Engineer: The target is a helix-turn-helix domain-containing protein from Muribaculaceae, and the site mixes oily and aromatic side chains with charged and polar ones. How does an antibody Fv cover the first kind without leaving the second short of partners?

The target sequence is: MRKFKGVAEPLGTGLSHEETLLLLNAGYDVGEIAATKGIKERTVYGHIAGLIRDDKLSDFSSVITREQYLRVMAVAKENPEEMYTILADEMPPGLPGVALAISDYLLRQKDK

The starting Fv is: VH: QVQLQESGPGLVKPSETLSLTCTVSGFPVDFHNVHWVRQAPGKGLEWLGVILMTGNTHYNTPFTSRLTISVDTSKNQFSLKLSSVTAADTAVYYCARAVNGAFDHWGQGTLVTVSS VL: EIVLTQSPDFQSVTPKEKVTITCRASQSVDTNLHWYQQKPDQSPKLLIKHAMFRASGIPSRFSGSGSGTDFTLTINSLEAEDAATYYCQQGYSRPTTFGQGTKLEIK

Predicted starting complex, target first:
Amino acid sequence: MRKFKGVAEPLGTGLSHEETLLLLNAGYDVGEIAATKGIKERTVYGHIAGLIRDDKLSDFSSVITREQYLRVMAVAKENPEEMYTILADEMPPGLPGVALAISDYLLRQKDK
Amino acid sequence: QVQLQESGPGLVKPSETLSLTCTVSGFPVDFHNVHWVRQAPGKGLEWLGVILMTGNTHYNTPFTSRLTISVDTSKNQFSLKLSSVTAADTAVYYCARAVNGAFDHWGQGTLVTVSS
Amino acid sequence: EIVLTQSPDFQSVTPKEKVTITCRASQSVDTNLHWYQQKPDQSPKLLIKHAMFRASGIPSRFSGSGSGTDFTLTINSLEAEDAATYYCQQGYSRPTTFGQGTKLEIK
């Protein structure tokens, strides 16, 4: 059983993206967050997509694999209008929404 | 194990270009952001810039005309070039990996002295 | 640009005492505020990330708190090896910035 660093258990009963961000910043991955909060990974991915859209999360290494990230970048370059549909056939539930948020975030960073 | 190590000449003449390399291991260079930070002797830490995992760069305002940060993914190397140096550019130069805005691993630093 | 102001600049302290260092941001950085320890002739070492989480291998006597603009690093029961300069850093917006540093010495 992994100890939860710097975070008292339980964190509360909410599904808010602020709790998810707290756990991500503590070093927990999506599976650990889901287990800790007693929710589905799909729901954690939904929180993460919202955090990315709100510019609260910009490091994706604990959220997706490098292979998935490179796939997102390839689809964004080649087929941006079909990205969700393509990735939904290849990724776990919830992750395509994160991928769209990542793609949008990187485009906004390019414009700055 | 994540490691970063700076290298380059320790002495650079005024008006020339300072050129440094940061060699990394233990993480994929195309999936993390790497920053450059310097520290003049006896002074605080000064952020120079970042190269994002996309290859995009952002530089601190005083350096936008003189600084170039780049990456060679095949060599696991980041590079820093600072043109038109003066004695004010004498510092220890660090490369560092960032995770969500925190610098969790730093190179050992390399001192660059700008002197005739 | 977000200015980080540390207090105090310097403190001479007795071992086993509690030390408190503050960092104030000129505007909110949410919790994207981090603390580093730097000993002479060494690289900075991450102590506390995101206001309150100890980095790997950091002793439990180090703790952090705060959000928004006001942040605190606390060393409970100071050890001789904690003599160093301490910096806060915000990762909330570019350019990322550091506080001016707080030097701790042992009496």

Analyst: Every structure here is modelled, and every effect on binding is a computed judgment rather than a measurement. Numbering is sequential along each chain, not by an antibody scheme.

At the start, VH Phe31 lies against target Ser61, Ile64, Thr65, Arg66 and Tyr69, while VH Asp30 forms a salt bridge with that arginine. CDR-H2 meets target Phe60, Tyr69 and Leu106, CDR-H3 hydrogen-bonds to target Asp59, and CDR-L2 covers the area around target Asn25. This is our first baseline, and any variant predicted to improve on the baseline replaces it.

Engineer: Compare VL R94K with the baseline. Which is predicted to bind more tightly?

Analyst: The variant, so it becomes the baseline. VL Arg94, in CDR-L3, hydrogen-bonds to target Gln109. Lysine keeps the charge but finds no lasting partner, while VH His32 gains contact with target Ser61. The Fv may settle more comfortably without the arginine, though the contacts don't clearly explain the gain.

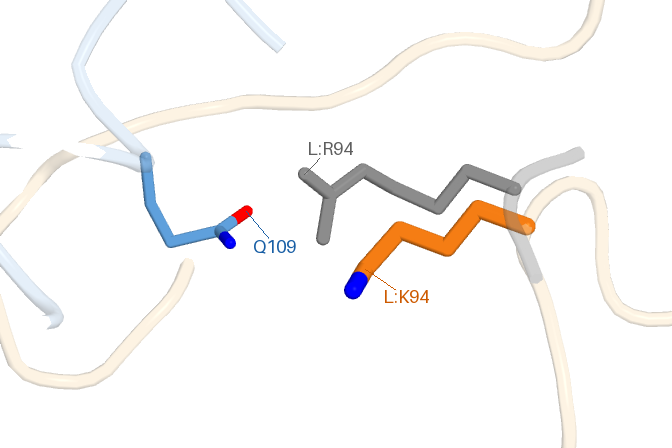
VL R94K beside target Gln109, with the old side chain gray, the new one orange and target residues blue. The close-ups each come from a single predicted structure, whose polar contacts are dashed; the discussion ignores those that don't recur across predictions.

Engineer: Describe the predicted consequence of VH F31N.

Analyst: Decline, and a large one. The CDR-H1 phenyl ring spans the patch from target Ser61 to Tyr69, and with asparagine the Fv has no reliable placement. A small polar amide probably cannot replace that broad nonpolar surface. VH Phe31 stays.

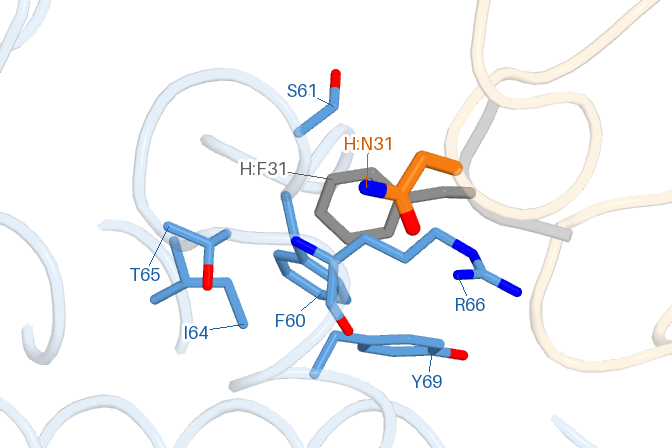
VH F31N laid onto the baseline pose, with target Phe60, Ser61, Ile64, Thr65, Arg66 and Tyr69.

Engineer: Which way does predicted affinity move with VH H58Y/A98S?

Analyst: Upward, and both changes carry forward. In the baseline, VH His58 in CDR-H2 only grazes target Gln109, whereas the longer tyrosine hydrogen-bonds to it. VH residue 98, in CDR-H3, just brushes target Asp59 either way. A salt bridge between VL Asp30 and target Lys56 is lost. The new hydrogen bond is a plausible contributor, but the two changes aren't separated.

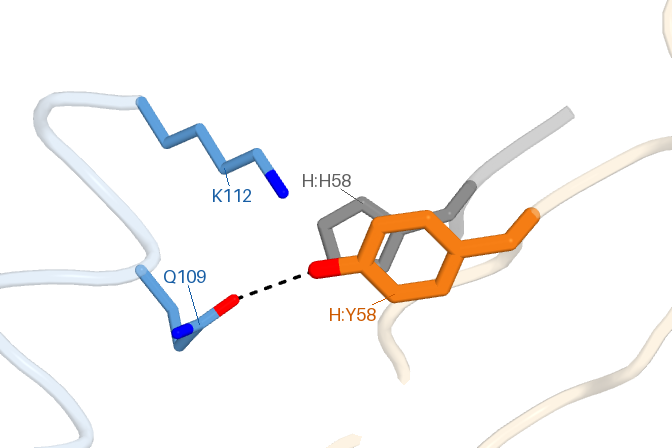
VH H58Y with target Gln109 and Lys112.

Engineer: Which should bind more tightly, the baseline or VH Y58R/VL M52I?

Analyst: Neither; they look equivalent in the prediction, so the baseline stays. Arginine gives up the hydrogen bond to target Gln109, and VL residue 52, in CDR-L2, has no persistent contact in either form. That bond may therefore be dispensable, unless the VL change compensates.

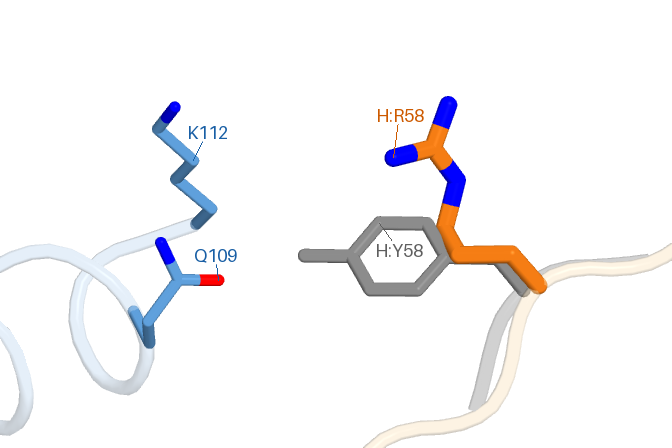
VH Y58R with target Gln109 and Lys112.

Engineer: A verdict on the modelled effect of VH F31M?

Analyst: Decline. It is steep, and the change is dropped. Where the ring rests against target Ile64, Arg66 and their neighbors, methionine yields no dependable binding arrangement. It is hydrophobic but flexible, which suggests that oiliness alone is insufficient here.

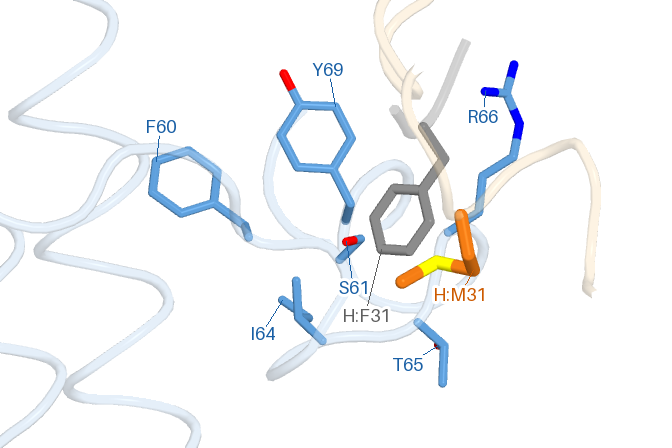
VH F31M with target Phe60, Ser61, Ile64, Thr65, Arg66 and Tyr69.

Engineer: Where does computed affinity go with VH M53V?

Analyst: Sharply downward, so methionine stays. From CDR-H2 it rests on target Phe60 and Tyr69, while valine only skims target Tyr69 and Leu106. The short, branched side chain probably lacks the reach. Contacts appear elsewhere without rescuing it: VH Phe31 meets target Phe60, VH Asn33 hydrogen-bonds to target Asp59, and VH Asn56 to the backbone of target Gln109.

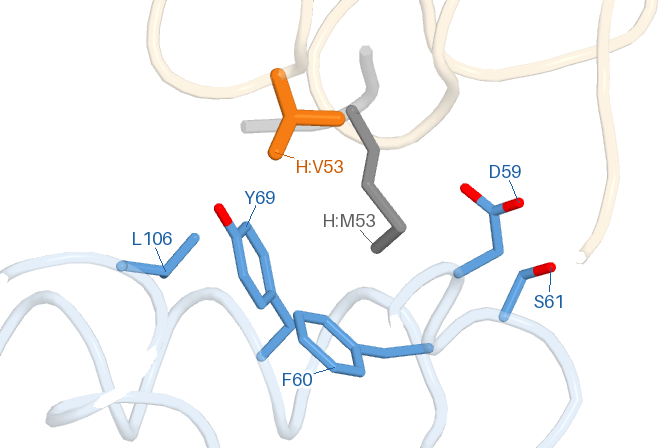
VH M53V with target Asp59, Phe60, Ser61, Tyr69 and Leu106.

Engineer: Between VH F31Y/VL H50D and the baseline, which is the tighter predicted binder?

Analyst: The baseline, by far, and it stays. There, VH Phe31 occupies its patch and VL His50 leans on target Asn25; the variant cannot be placed with confidence. The added hydroxyl might be hard to bury, or the new negative charge might be unwelcome. Neither change can be blamed alone.

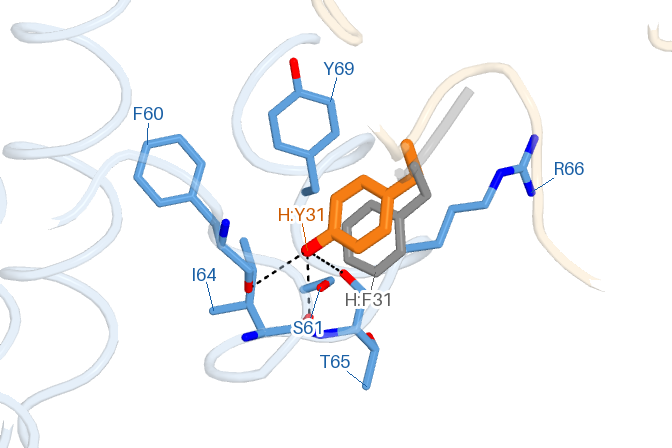
VH F31Y with target Phe60, Ser61, Ile64, Thr65, Arg66 and Tyr69.

Engineer: Sum up the expected effect of VH F31S/V99A.

Analyst: A severe decline, so neither is kept. Serine removes the ring, and alanine trims a CDR-H3 valine that lightly touches target Asp59. No trustworthy pose emerges. Earlier variants make ring loss the likelier cause, though this pair doesn't isolate it.

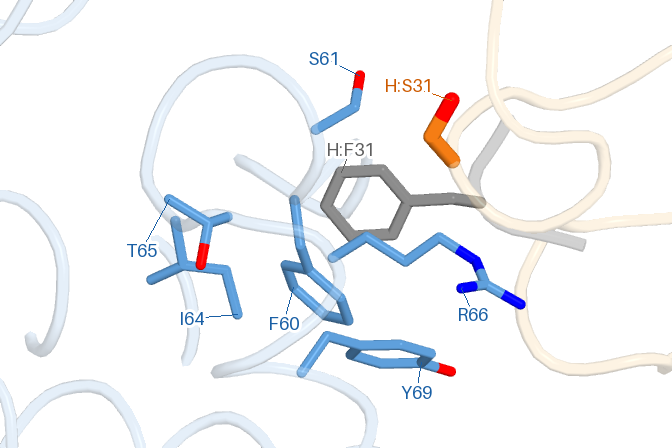
VH F31S laid onto the baseline pose, with target Phe60, Ser61, Ile64, Thr65, Arg66 and Tyr69.

Engineer: Which direction does modelled affinity take with VH L52H?

Analyst: Upward, giving a new baseline. This CDR-H2 leucine hardly reaches target Tyr105. Histidine lies against that residue and hydrogen-bonds to the backbone of target Ser58, while VH Met53 adds contact with target Asp59. A flat ring with polar nitrogens plausibly suits a spot offering both an aromatic neighbor and accessible backbone.

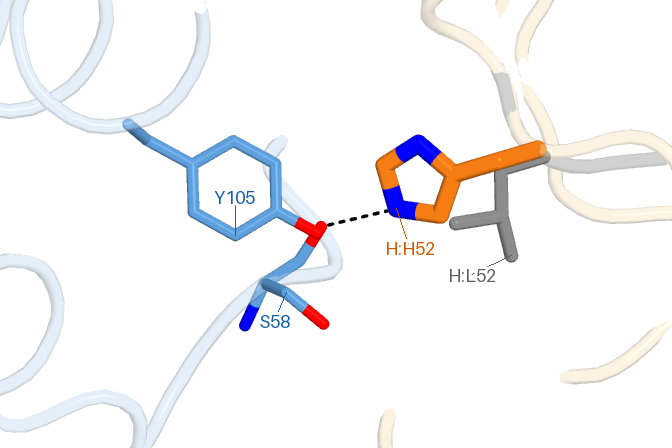
VH L52H with target Ser58 and Tyr105.

Engineer: Compare VH H52L/T54I with that baseline. Which is expected to hold more tightly?

Analyst: The variant, which takes over. Restoring leucine gives up the histidine's contacts, and VH Met53 leaves target Asp59. VH Thr54 touches target Tyr105 and Leu106; isoleucine keeps both and extends to target Gln109.

This variant differs from the baseline before VH L52H only by T54I and ranks above it, so isoleucine earns credit. Its larger nonpolar surface probably fits this helix face better.

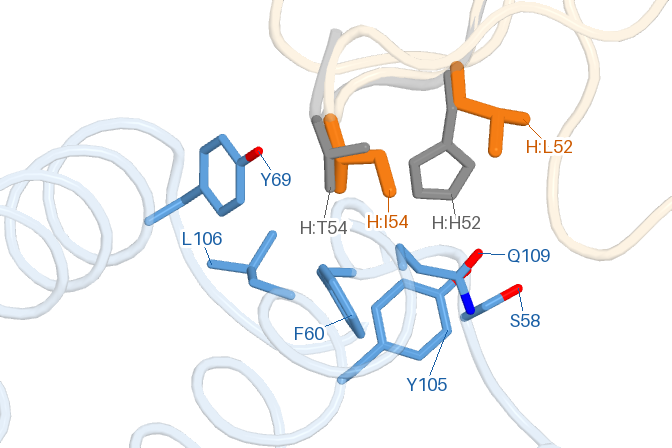
VH H52L/T54I with target Ser58, Phe60, Tyr69, Tyr105, Leu106 and Gln109.

Engineer: What is predicted for VH M53F?

Analyst: Decline, so the baseline holds. Phenylalanine still meets target Phe60 and Tyr69, but VH Ile54 loses target Tyr105 and VH Tyr58 loses its bond to target Gln109. The rigid ring may displace the rest of the loop where methionine can bend to fit.

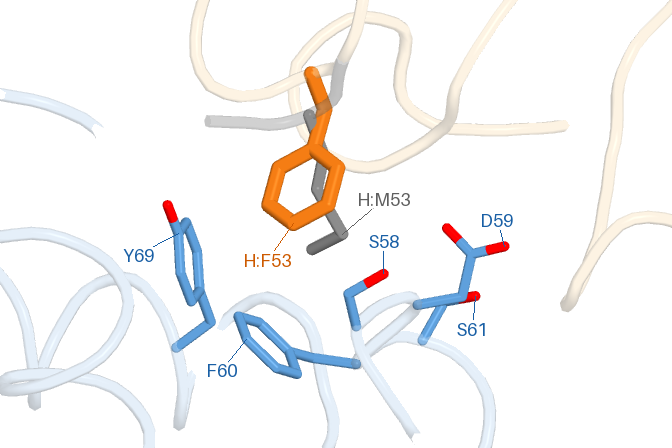
VH M53F with target Ser58, Asp59, Phe60, Ser61 and Tyr69.

Engineer: Which way does VH F31L move predicted affinity?

Analyst: Far downward, and it is set aside. The ring's contacts between target Ser61 and Tyr69 give way to an uncertain pose. Leucine is bulky and nonpolar but not flat, so shape seems to matter.

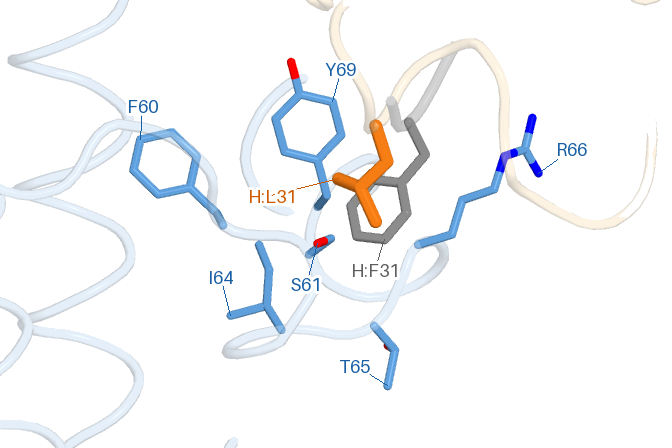
VH F31L with target Phe60, Ser61, Ile64, Thr65, Arg66 and Tyr69.

Engineer: Take VH F31M on the present baseline. Which of the two should bind more tightly?

Analyst: The baseline, by a wide predicted margin, so it stays. Replacing the ring again leaves no credible placement on the target. VH Ile54 evidently cannot make up for it.

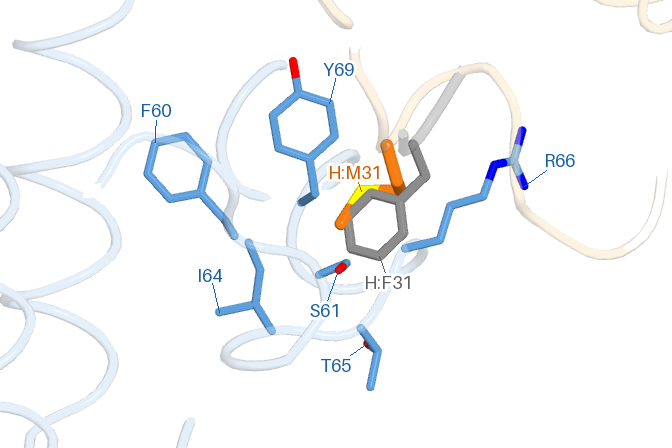
VH F31M with target Phe60, Ser61, Ile64, Thr65, Arg66 and Tyr69.

Engineer: What is the short computed verdict on VH D30W/F31S?

Analyst: A large decline, and neither carries forward. The pair removes both the carboxylate paired with target Arg66 and the ring beside it, and the pose is unresolved. An aromatic group one position earlier apparently doesn't stand in for VH Phe31. The salt bridge's own worth remains unknown.

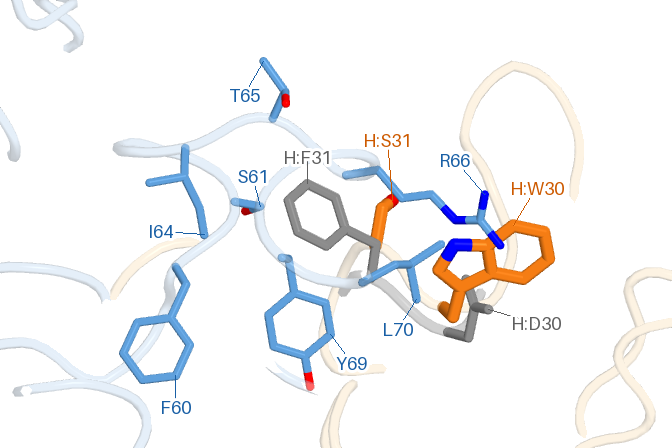
VH D30W/F31S laid onto the baseline pose, with target Phe60, Ser61, Ile64, Thr65, Arg66, Tyr69 and Leu70.

Engineer: Where does expected affinity head with VH I54N/G101T?

Analyst: Steeply downward, leaving the baseline unchanged. VH Asn54 keeps target Leu106 and makes a backbone hydrogen bond to target Tyr69, but loses target Tyr105 and Gln109. In CDR-H3, VH Thr101 makes a backbone hydrogen bond to target Asp59, where glycine has no stable contact.

The whole pose shifts. VH Leu52 and VL Lys94 engage target Gln109, and VL Asp30 regains its salt bridge, while VH His32 loses target Ser61 and VH Tyr58 its hydrogen bond. The new polar contacts may not repay the lost nonpolar fit, though either change could be responsible.

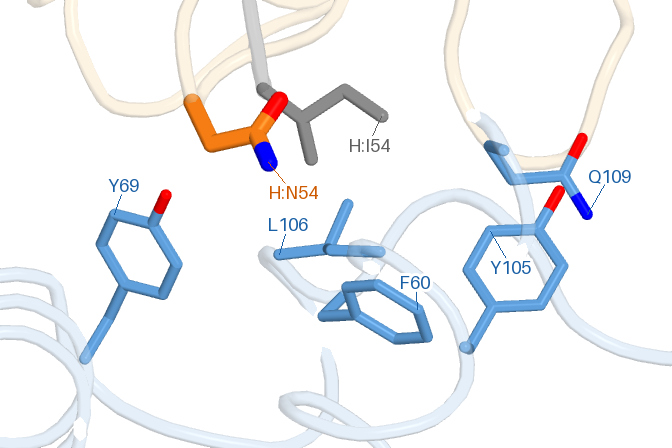
VH I54N with target Phe60, Tyr69, Tyr105, Leu106 and Gln109.

Engineer: Which design ranks best overall?

Analyst: The one carrying VH T54I/H58Y/A98S and VL R94K. It is predicted to bind far better than the start, and its interface is modelled with confidence.

Its sequence is: VH: QVQLQESGPGLVKPSETLSLTCTVSGFPVDFHNVHWVRQAPGKGLEWLGVILMIGNTYYNTPFTSRLTISVDTSKNQFSLKLSSVTAADTAVYYCARSVNGAFDHWGQGTLVTVSS VL: EIVLTQSPDFQSVTPKEKVTITCRASQSVDTNLHWYQQKPDQSPKLLIKHAMFRASGIPSRFSGSGSGTDFTLTINSLEAEDAATYYCQQGYSKPTTFGQGTKLEIK

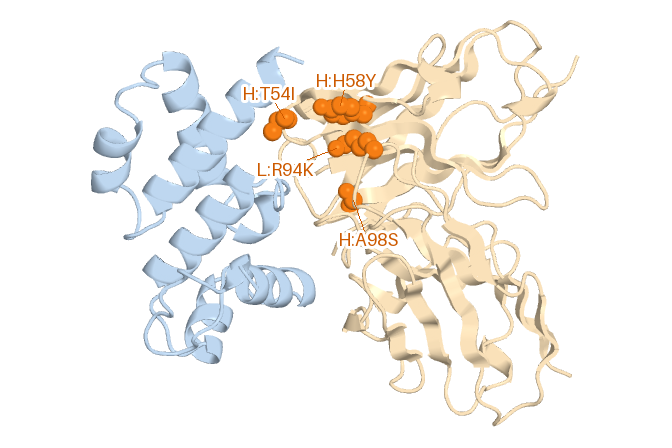
The whole final complex, with the target pale blue, the binder pale orange and side chains that differ from the start as orange spheres.

Engineer: So what does this target want from a binder?

Analyst: The predictions favor well-shaped nonpolar side chains on VH: flat Phe31 against the patch from target Ser61 to Tyr69, long and flexible Met53 on target Phe60 and Tyr69, and Ile54 against target Tyr105, Leu106 and Gln109. They also prefer lysine to arginine at VL 94, and histidine to leucine at VH 52, although that histidine is untested alongside Ile54.

Around that core, the best design pairs VH Asp30 with target Arg66, VH Tyr58 with target Gln109 and the VH Asn100 backbone with target Asp59, while VL His50 and Phe53 cover target Asn25. Their individual value is less certain.

The predictions argue against replacing VH Phe31, even with methionine or leucine, against a short or rigid side chain at VH 53, and against assuming that extra hydrogen bonds will make up for a poorer nonpolar fit.